Tuning a two-helix minibinder against a NarL/FixJ response regulator

A helical tyrosine, able both to pack with its ring and to hydrogen bond through its hydroxyl, marked the binding site on this target, a DNA-binding NarL/FixJ family response regulator from Chitinophagaceae. Everything said here about structures and binding outcomes was computed, not measured.

Target sequence: MPTSEYFLIAEDHGLTNMGYTLFMDLHFRDSNYKIVNTMKDLQEILEQQGHRFTFAIWDLELTDDDMTNKIDFIEETVQKFPSMYILIVTTKNKLRHVNQLYGAGIRGFLVKDSKETEILNAIQTVLSGQIFESKLVKQYRAMNGSDTKSTSPAEPNPFLSLSRREQQVLRQILEGQRLKDISSDIGVKQSTIATYKHRLLEKVNARNIIELHEMARLHNFV

Starting 66-residue binder: MSKDEALRAKVRFGLYLAERALRESGSRRAYRAVIEGLEVDLRRAKSEENKEFLRAHIKRFEREAQ

Predicted complex (target, then binder):
Amino acid sequence: MPTSEYFLIAEDHGLTNMGYTLFMDLHFRDSNYKIVNTMKDLQEILEQQGHRFTFAIWDLELTDDDMTNKIDFIEETVQKFPSMYILIVTTKNKLRHVNQLYGAGIRGFLVKDSKETEILNAIQTVLSGQIFESKLVKQYRAMNGSDTKSTSPAEPNPFLSLSRREQQVLRQILEGQRLKDISSDIGVKQSTIATYKHRLLEKVNARNIIELHEMARLHNFV
Amino acid sequence: MSKDEALRAKVRFGLYLAERALRESGSRRAYRAVIEGLEVDLRRAKSEENKEFLRAHIKRFEREAQ
């Protein structure tokens, strides 16, 4: 597990906060995390530090807002902070919105009946760059005839198309690391890093490193 | 779903999150953290059913912390 993961946990006060603290200390000892307890605090921390987070665990019951508004906010958040993968952990009644939530760009959905091992599996799956679907979610989608054909809509945030490895290389480039040093750190050929750099520039439609830096700041990648 | 139903689901999930840490470490600090969290939820609970549910768990964990 890379020690650079930074978790954002959106969950109201109470036992579940303490549960997440104990869970994180047991299973993710080397990772940093923040817990926010209100929608206002969630919005503020995203505005101030959203680019720092690599993973969010997010309970939709944090607010009484309409689900349309919640889904819109999630979609905006995904577009605005492409380095932050979102796992929804919420009440069973939200399952009827699961297709819309995945369409908004979340990477997983769990019902608050899930056991510790399923929570761990979900987090590890999403951290590996995969989309997590629980057995319950798969059953719900099969019953409702959801066609999840892969479509690749035009990406308004070009950084969403980057793999986790590409994001890692990009961050080191933006920090001013030389390609030879990145090559040494990651353990691949310098020519491979140069290829990643060229593809990064193409994917984000940047002509040079100065423009890449500007694009990354504009899209809250850094 | 009512706010009482959501609270109960949240509390049950919090217990799931804490169970392994309590079983493996059993530290007094971990038990106190769980009890403190349950007390916050108890102050927010509206129904007597939820209050009794929360009080039962607080009492259980107070015993286990001894």
């Amino acid at each position: 597990m890379p020690t650079s993961e930074y978790f954002l946990i959106a969950e109201d006060h109470g036992l579940t906060n303490m549960g997440y603290t104990l869970f994180m200390d047991l299973h993710f000892r080397d990772s940093n995390y923040k817990i926010v307890n209100t929608m206002k605090d969630l919005q503020e921390i995203l505005e101030q530090q959203g680019h720092r987070f690599t993973f969010a665990i997010w309970d939709l019951e944090l607010t009484d807002d309409d689900m349309t508004n919640k889904i819109d906010f999630i979609e905006e958040t995904v577009q605005k902070f492409p380095s932050m993968y979102i796992l929804i952990v919420t009440t069973k009644n939200k399952l009827r919105h699961v297709n819309q939530l995945y369409g908004a760009g979340i990477r997983g959905f769990l019902v608050k009946d899930s056991k510790e091992t399923e929570i761990l599996n979900a987090i590890q799956t999403v951290l590996s760059g995969q989309i997590f679907e629980s057995k319950l979610v798969k059953q719900y989608r099969a019953m409702n005839g959801s066609d999840t054909k892969s479509t690749s809509p035009a990406e308004p945030n070009p950084f969403l198309s980057l793999s986790r490895r590409e994001q890692q290389v990009l961050r080191q480039i933006l920090e001013g690391q030389r390609l030879k040093d990145i090559s040494s750190d990651i353990g691949v050929k310098q020519s491979t890093i140069a290829t990643y750099k060229h593809r990064l520039l193409e994917k984000v439609n940047a002509r040079n490193i100065i423009e890449l830096h500007e694009m990354a700041r504009l899209h809250n990648f850094v | 779903m009512s706010k009482d139903e959501a609270l109960r689901a949240k509390v049950r999930f919090g217990l799931y999150l804490a169970e392994r840490a309590l079983r493996e470490s059993g530290s007094r600090r971990a038990y106190r953290a769980v009890i403190e969290g349950l007390e916050v939820d108890l102050r927010r609970a509206k129904s007597e059913e939820n209050k009794e549910f929360l009080r039962a768990h607080i009492k259980r964990f107070e015993r286990e912390a001894q």

That tyrosine, Y20, belonged to a largely nonpolar target helix running through L15 to L26, flanked by polar loops around H13 and K112. From the binder's first helix, F13 and L17 packed against Y20 and its neighbours, while the second helix lay near target H13, G14 and L15. Each mutant was built on the current lead and compared with it, and all swaps refer to the binder.

1. K10Q/V40I ranked about level with the starting design. On the first helix, glutamine gave up the lysine's salt bridge to target D12 and hydrogen bond to the target H13 backbone, bonding instead to target E11. On the second, I40 touched target H13 and G14 just as valine had. The salt bridge appeared replaceable, but neither swap was kept.

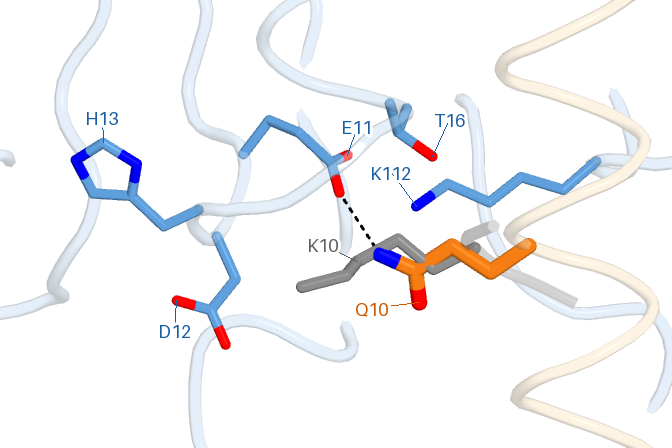
K10Q with target E11, D12, H13, T16 and K112; close-ups show the old side chain in gray, the new one in orange and target residues in blue. These views use one predicted model apiece and draw its polar contacts as dashes; the text goes by what most predictions agree on, which may be fewer bonds.

2. R20F/R44T left the ranking essentially unchanged, and the starting design remained the lead. Binder F20 kept the arginine's packing against target L26 and E116 and added H27. The short T44, on the second helix, lost the arginine's links to target D12 and H13. Either those links mattered little or gains elsewhere offset them.

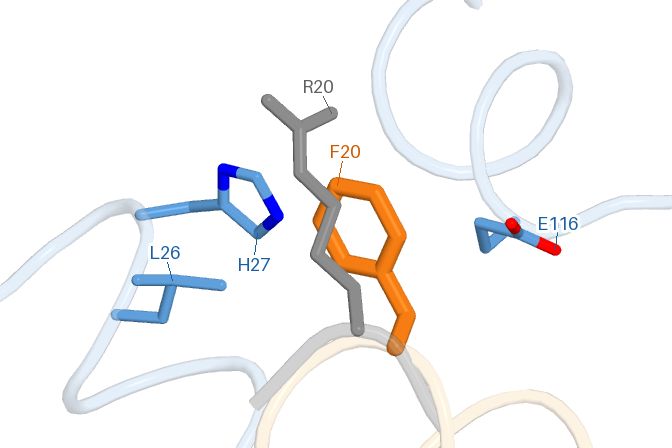
R20F beside target L26, H27 and E116.

3. For A9V/K10R the predicted effect was positive, and this mutant became the current lead. V9 packed against target K112, which alanine had only grazed; a branched nonpolar side chain can suit the hydrocarbon stem of a lysine. R10 lost the earlier polar bonds and merely brushed the target. Elsewhere, binder V11 met target L15, binder A33 met target L22, and binder R29 formed a salt bridge with target D25. The gain may have come from this broader fit.

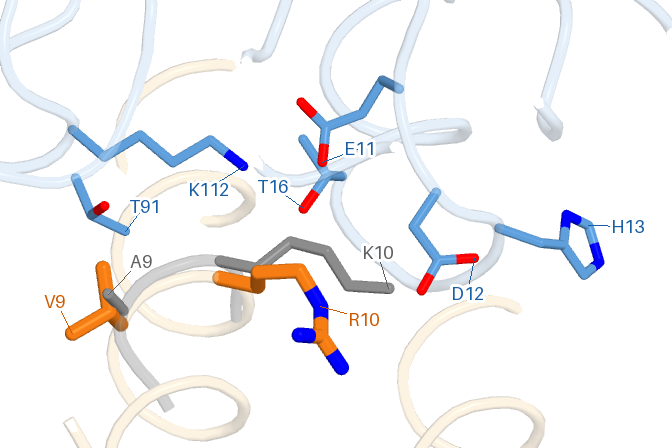
K10R and A9V among target E11, D12, H13, T16, T91 and K112.

4. With A21L/E36R the modelled interface deteriorated sharply, so the mutant was discarded. L21, on the first helix, packed against target L22, while R36, on the second, lost the glutamate's faint touch on target M18. Binder V11, L17 and R29 lost contact with target L15, I119 and D25, respectively. Such scattered losses suggested that the binder had shifted, though either swap could have caused it.

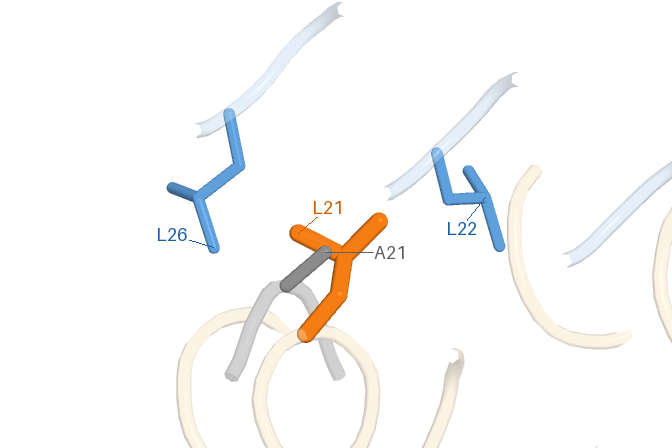
A21L next to target L22 and L26.

5. G14A/R20P ranked better and took over as the current lead. A14 packed on target L15 and T16, which glycine had scarcely reached; a methyl group can fill a small gap and also favors a helix. Binder P20 touched target E116, where arginine had rested on L26. Binder A21 settled against target L22 and L26 and binder R10 against target H13, although several contacts, including the binder R29 salt bridge, disappeared. Proline usually strains a helix, and its share in the result was not isolated.

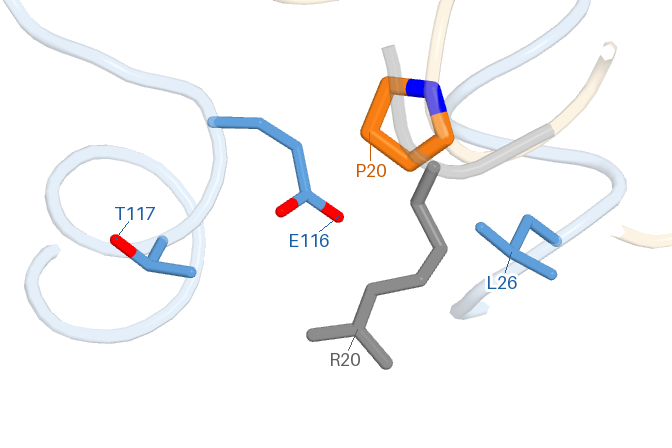
R20P with target L26, E116 and T117.

6. Y16N/G37V ranked lower than the current lead and was dropped. Binder Y16 had leaned on target K115, whereas the small, polar asparagine only skimmed target S114 and E116. On the second helix, V37 added packing on target L15 and M18, but binder D41 stopped packing on target H13. Lost nonpolar cover for K115 was one plausible cause.

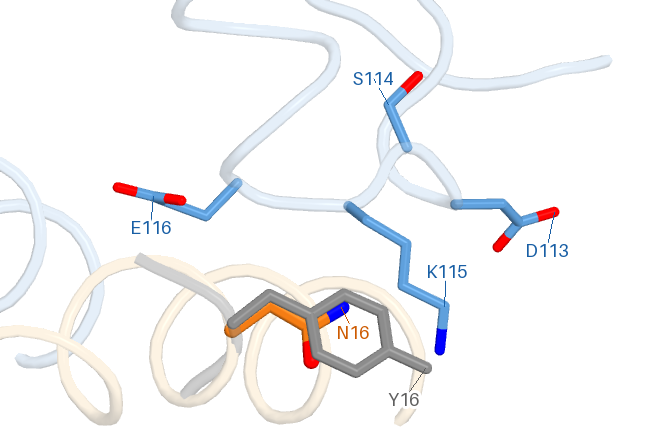
Y16N alongside target D113, S114, K115 and E116.

7. The predicted effect of F13Y/L17G was strongly negative, and the lead stood. No reliable binding arrangement emerged, so there were no new contacts to read. In the lead, binder F13 had touched target T16, Y20, V89, K112 and I119, and binder L17 had covered target G19, Y20, F23 and I119. Glycine removed a hydrophobic side chain and could have loosened the helix, but this mutant alone could not separate the swaps.

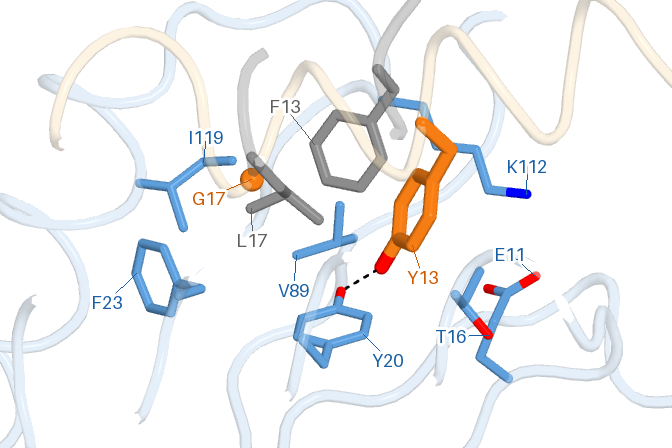
F13Y and L17G amid target E11, T16, Y20, F23, V89, K112 and I119.

8. Y16V/P20G ranked neither higher nor lower to any clear degree and was not adopted. Binder V16 preserved the packing on target K115 and added E116, while binder G20 barely reached target L26 and E116. Valine, unlike asparagine, seemed an adequate substitute for the ring, and the proline looked dispensable.

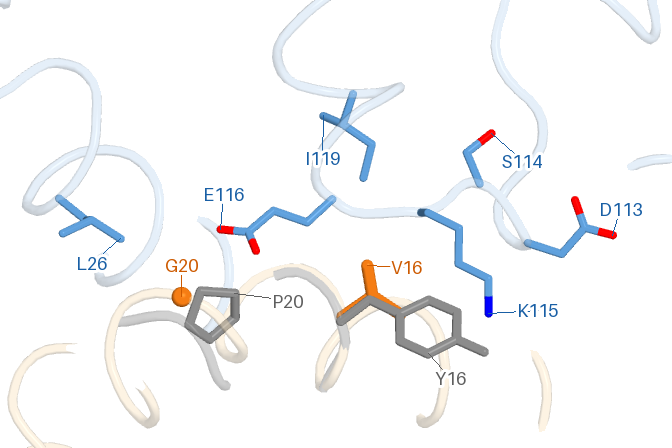
Y16V and P20G with target L26, D113, S114, K115, E116 and I119.

9. With F13Y/A33G the modelled interface held steady, as did the lead. Binder Y13 kept all the phenylalanine's partners and hydrogen bonded to target Y20, while G33, on the second helix, largely let go of target M18. Since tyrosine was tolerated here, L17G became the likelier cause of the collapse in mutant 7.

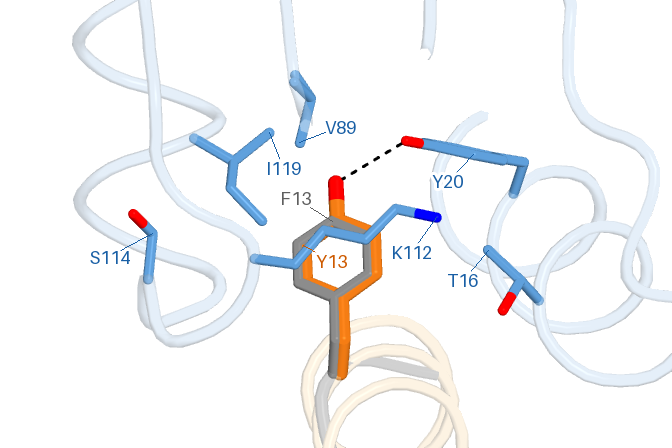
F13Y among target T16, Y20, V89, K112, S114 and I119.

10. F13Y/Y16F came out about even with the current lead and was set aside. Binder Y13 again bonded to target Y20 but no longer packed on I119. Binder F16 left target K115 and only brushed E116, and binder V9 lost target K112. Losing the K115 contact was therefore not enough in itself to explain mutant 6.

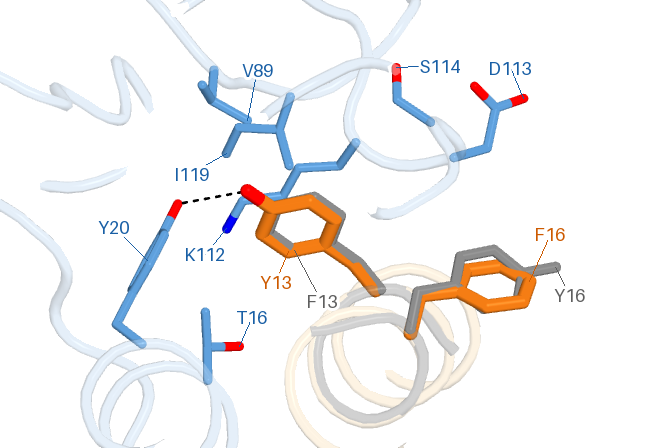
F13Y and Y16F with target T16, Y20, V89, K112, D113, S114 and I119.

11. For R10K/D41N the predicted effect was neutral, leaving the lead in place. Binder K10 packed on target H13 as arginine had. N41, on the second helix, retained the aspartate's hydrogen bond to that histidine but not its packing. An amide can accept a hydrogen bond too, so the negative charge seemed unnecessary.

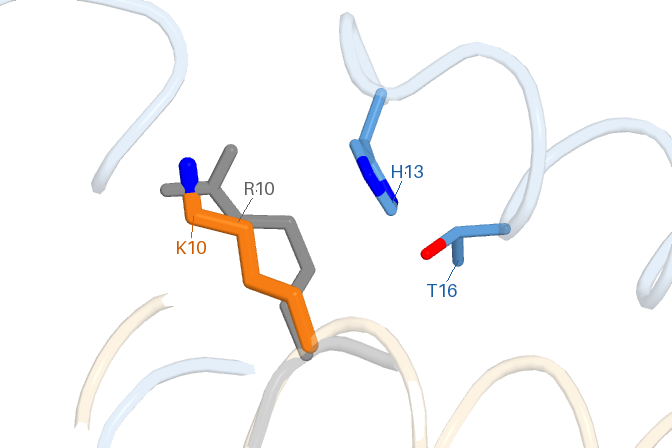
R10K beside target H13 and T16.

12. The modelled interface improved with Y16V/A21Y, which became the current lead. Binder V16 again spanned target K115 and E116. Binder Y21 kept the alanine's contacts with target L22 and L26 and extended to D25, while binder A30 gained target L22. A broad ring with a polar tip suits leucines bordered by an aspartate. Because Y16V had brought no gain in mutant 8, the tyrosine was the likelier contributor, though it was never tested alone.

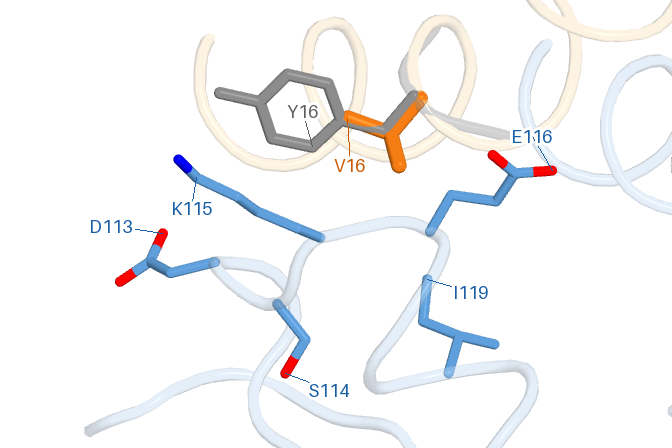
Y16V near target D113, S114, K115, E116 and I119.

13. A14R/A30R ranked far worse and was rejected, with no dependable pose predicted. The two alanines, one on each helix, had sat against target L15 and T16 and against target L22, respectively. Long, charged arginines probably could not fit these close, mostly nonpolar contacts, although one alone may have done the damage.

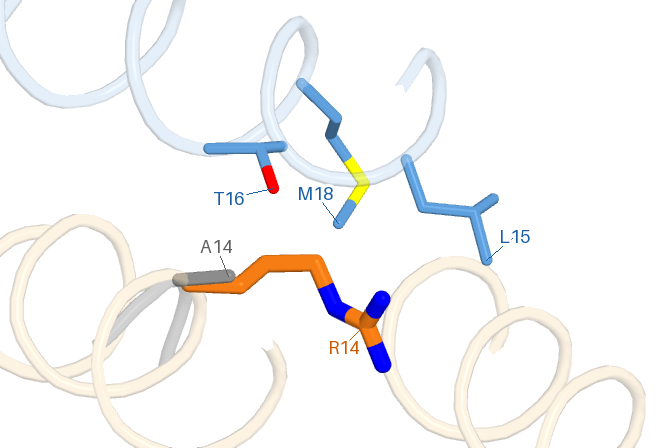
A14R with target L15, T16 and M18.

14. F13W/G37W ranked on a par with the current lead and was not carried forward. Binder W13 hydrogen bonded to target Y20 and still packed on V89, K112 and I119, but lost T16. Binder W37 spread over target G14, L15 and M18, where glycine had hardly touched. Meanwhile binder V16, L17 and E24 each lost a contact, so the larger rings seemed to trade old packing for new. The room for tryptophan also argued against simple crowding by V37 in mutant 6.

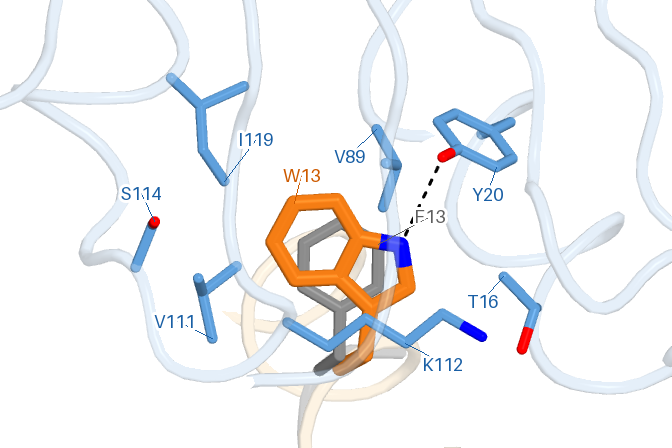
F13W surrounded by target T16, Y20, V89, V111, K112, S114 and I119.

15. For F13L/Y21Q the predicted effect was negative, and both aromatic residues stayed. Binder L13 reached target T16 and K112 but no longer Y20, V89 or I119, suggesting that leucine underfilled the pocket. Binder Q21 still packed on target L22 and L26 and hydrogen bonded to D25, while binder A30 lost target L22. Either missing ring could have contributed.

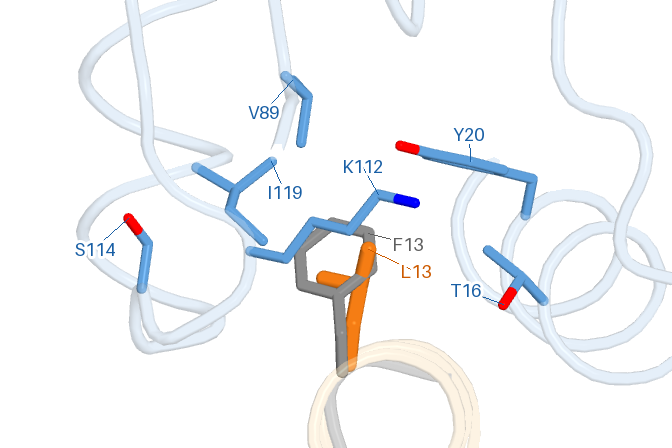
F13L with target T16, Y20, V89, K112, S114 and I119.

16. L7N/G37N made no appreciable difference to the ranking and was not kept. Binder L7 had only grazed target H13, and asparagine made no lasting contact. Binder N37 packed on target L15, as did the binder's own L15. Both edited positions appeared to be forgiving.

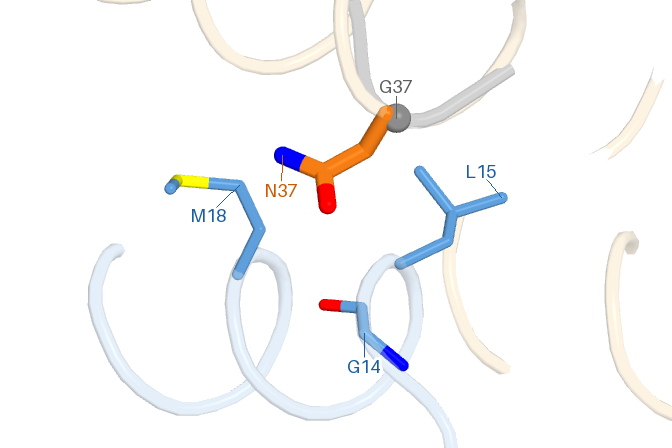
G37N beside target G14, L15 and M18.

The best design overall was mutant 12, carrying A9V/K10R/G14A/Y16V/R20P/A21Y. It ranked far above the start, with a confidently predicted interface.

Final sequence: MSKDEALRVRVRFALVLAEPYLRESGSRRAYRAVIEGLEVDLRRAKSEENKEFLRAHIKRFEREAQ

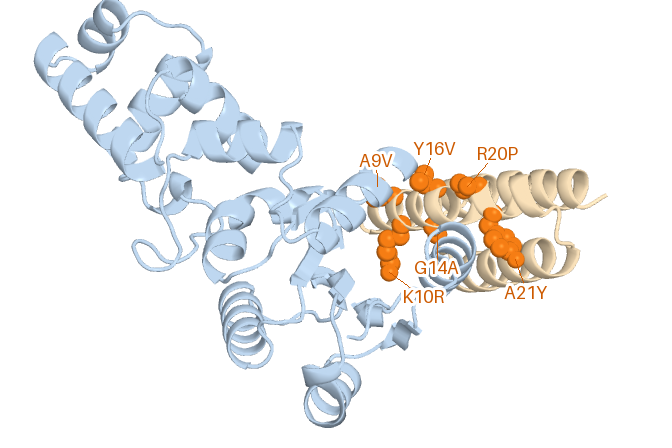
The whole final complex, with the target in pale blue, the binder in pale orange and side chains that differ from the start as orange spheres.

For this target, the predictions favored a mainly nonpolar interface centred on binder positions 13 and 17. Position 13 suited an aromatic ring reaching target Y20, V89 and K112, with phenylalanine, tyrosine and tryptophan all tolerated. Position 17 suited leucine against target G19, Y20, F23 and I119. Around them, the favored residues were small alanines at binder positions 14 and 30, tyrosine at 21 over target L22, D25 and L26, valine or an aromatic at 16, and a hydrogen-bonding group at 41 for target H13. Binder positions 10, 20 and 37 were more permissive, and salt bridges to target D12 and D25 appeared optional. As all swaps came in pairs, the warnings are inferences, but the predictions favored avoiding glycine at binder position 17, arginine at 14 and 30, the loss of the rings at 13 and 21, and the pairings A21L/E36R and Y16N/G37V.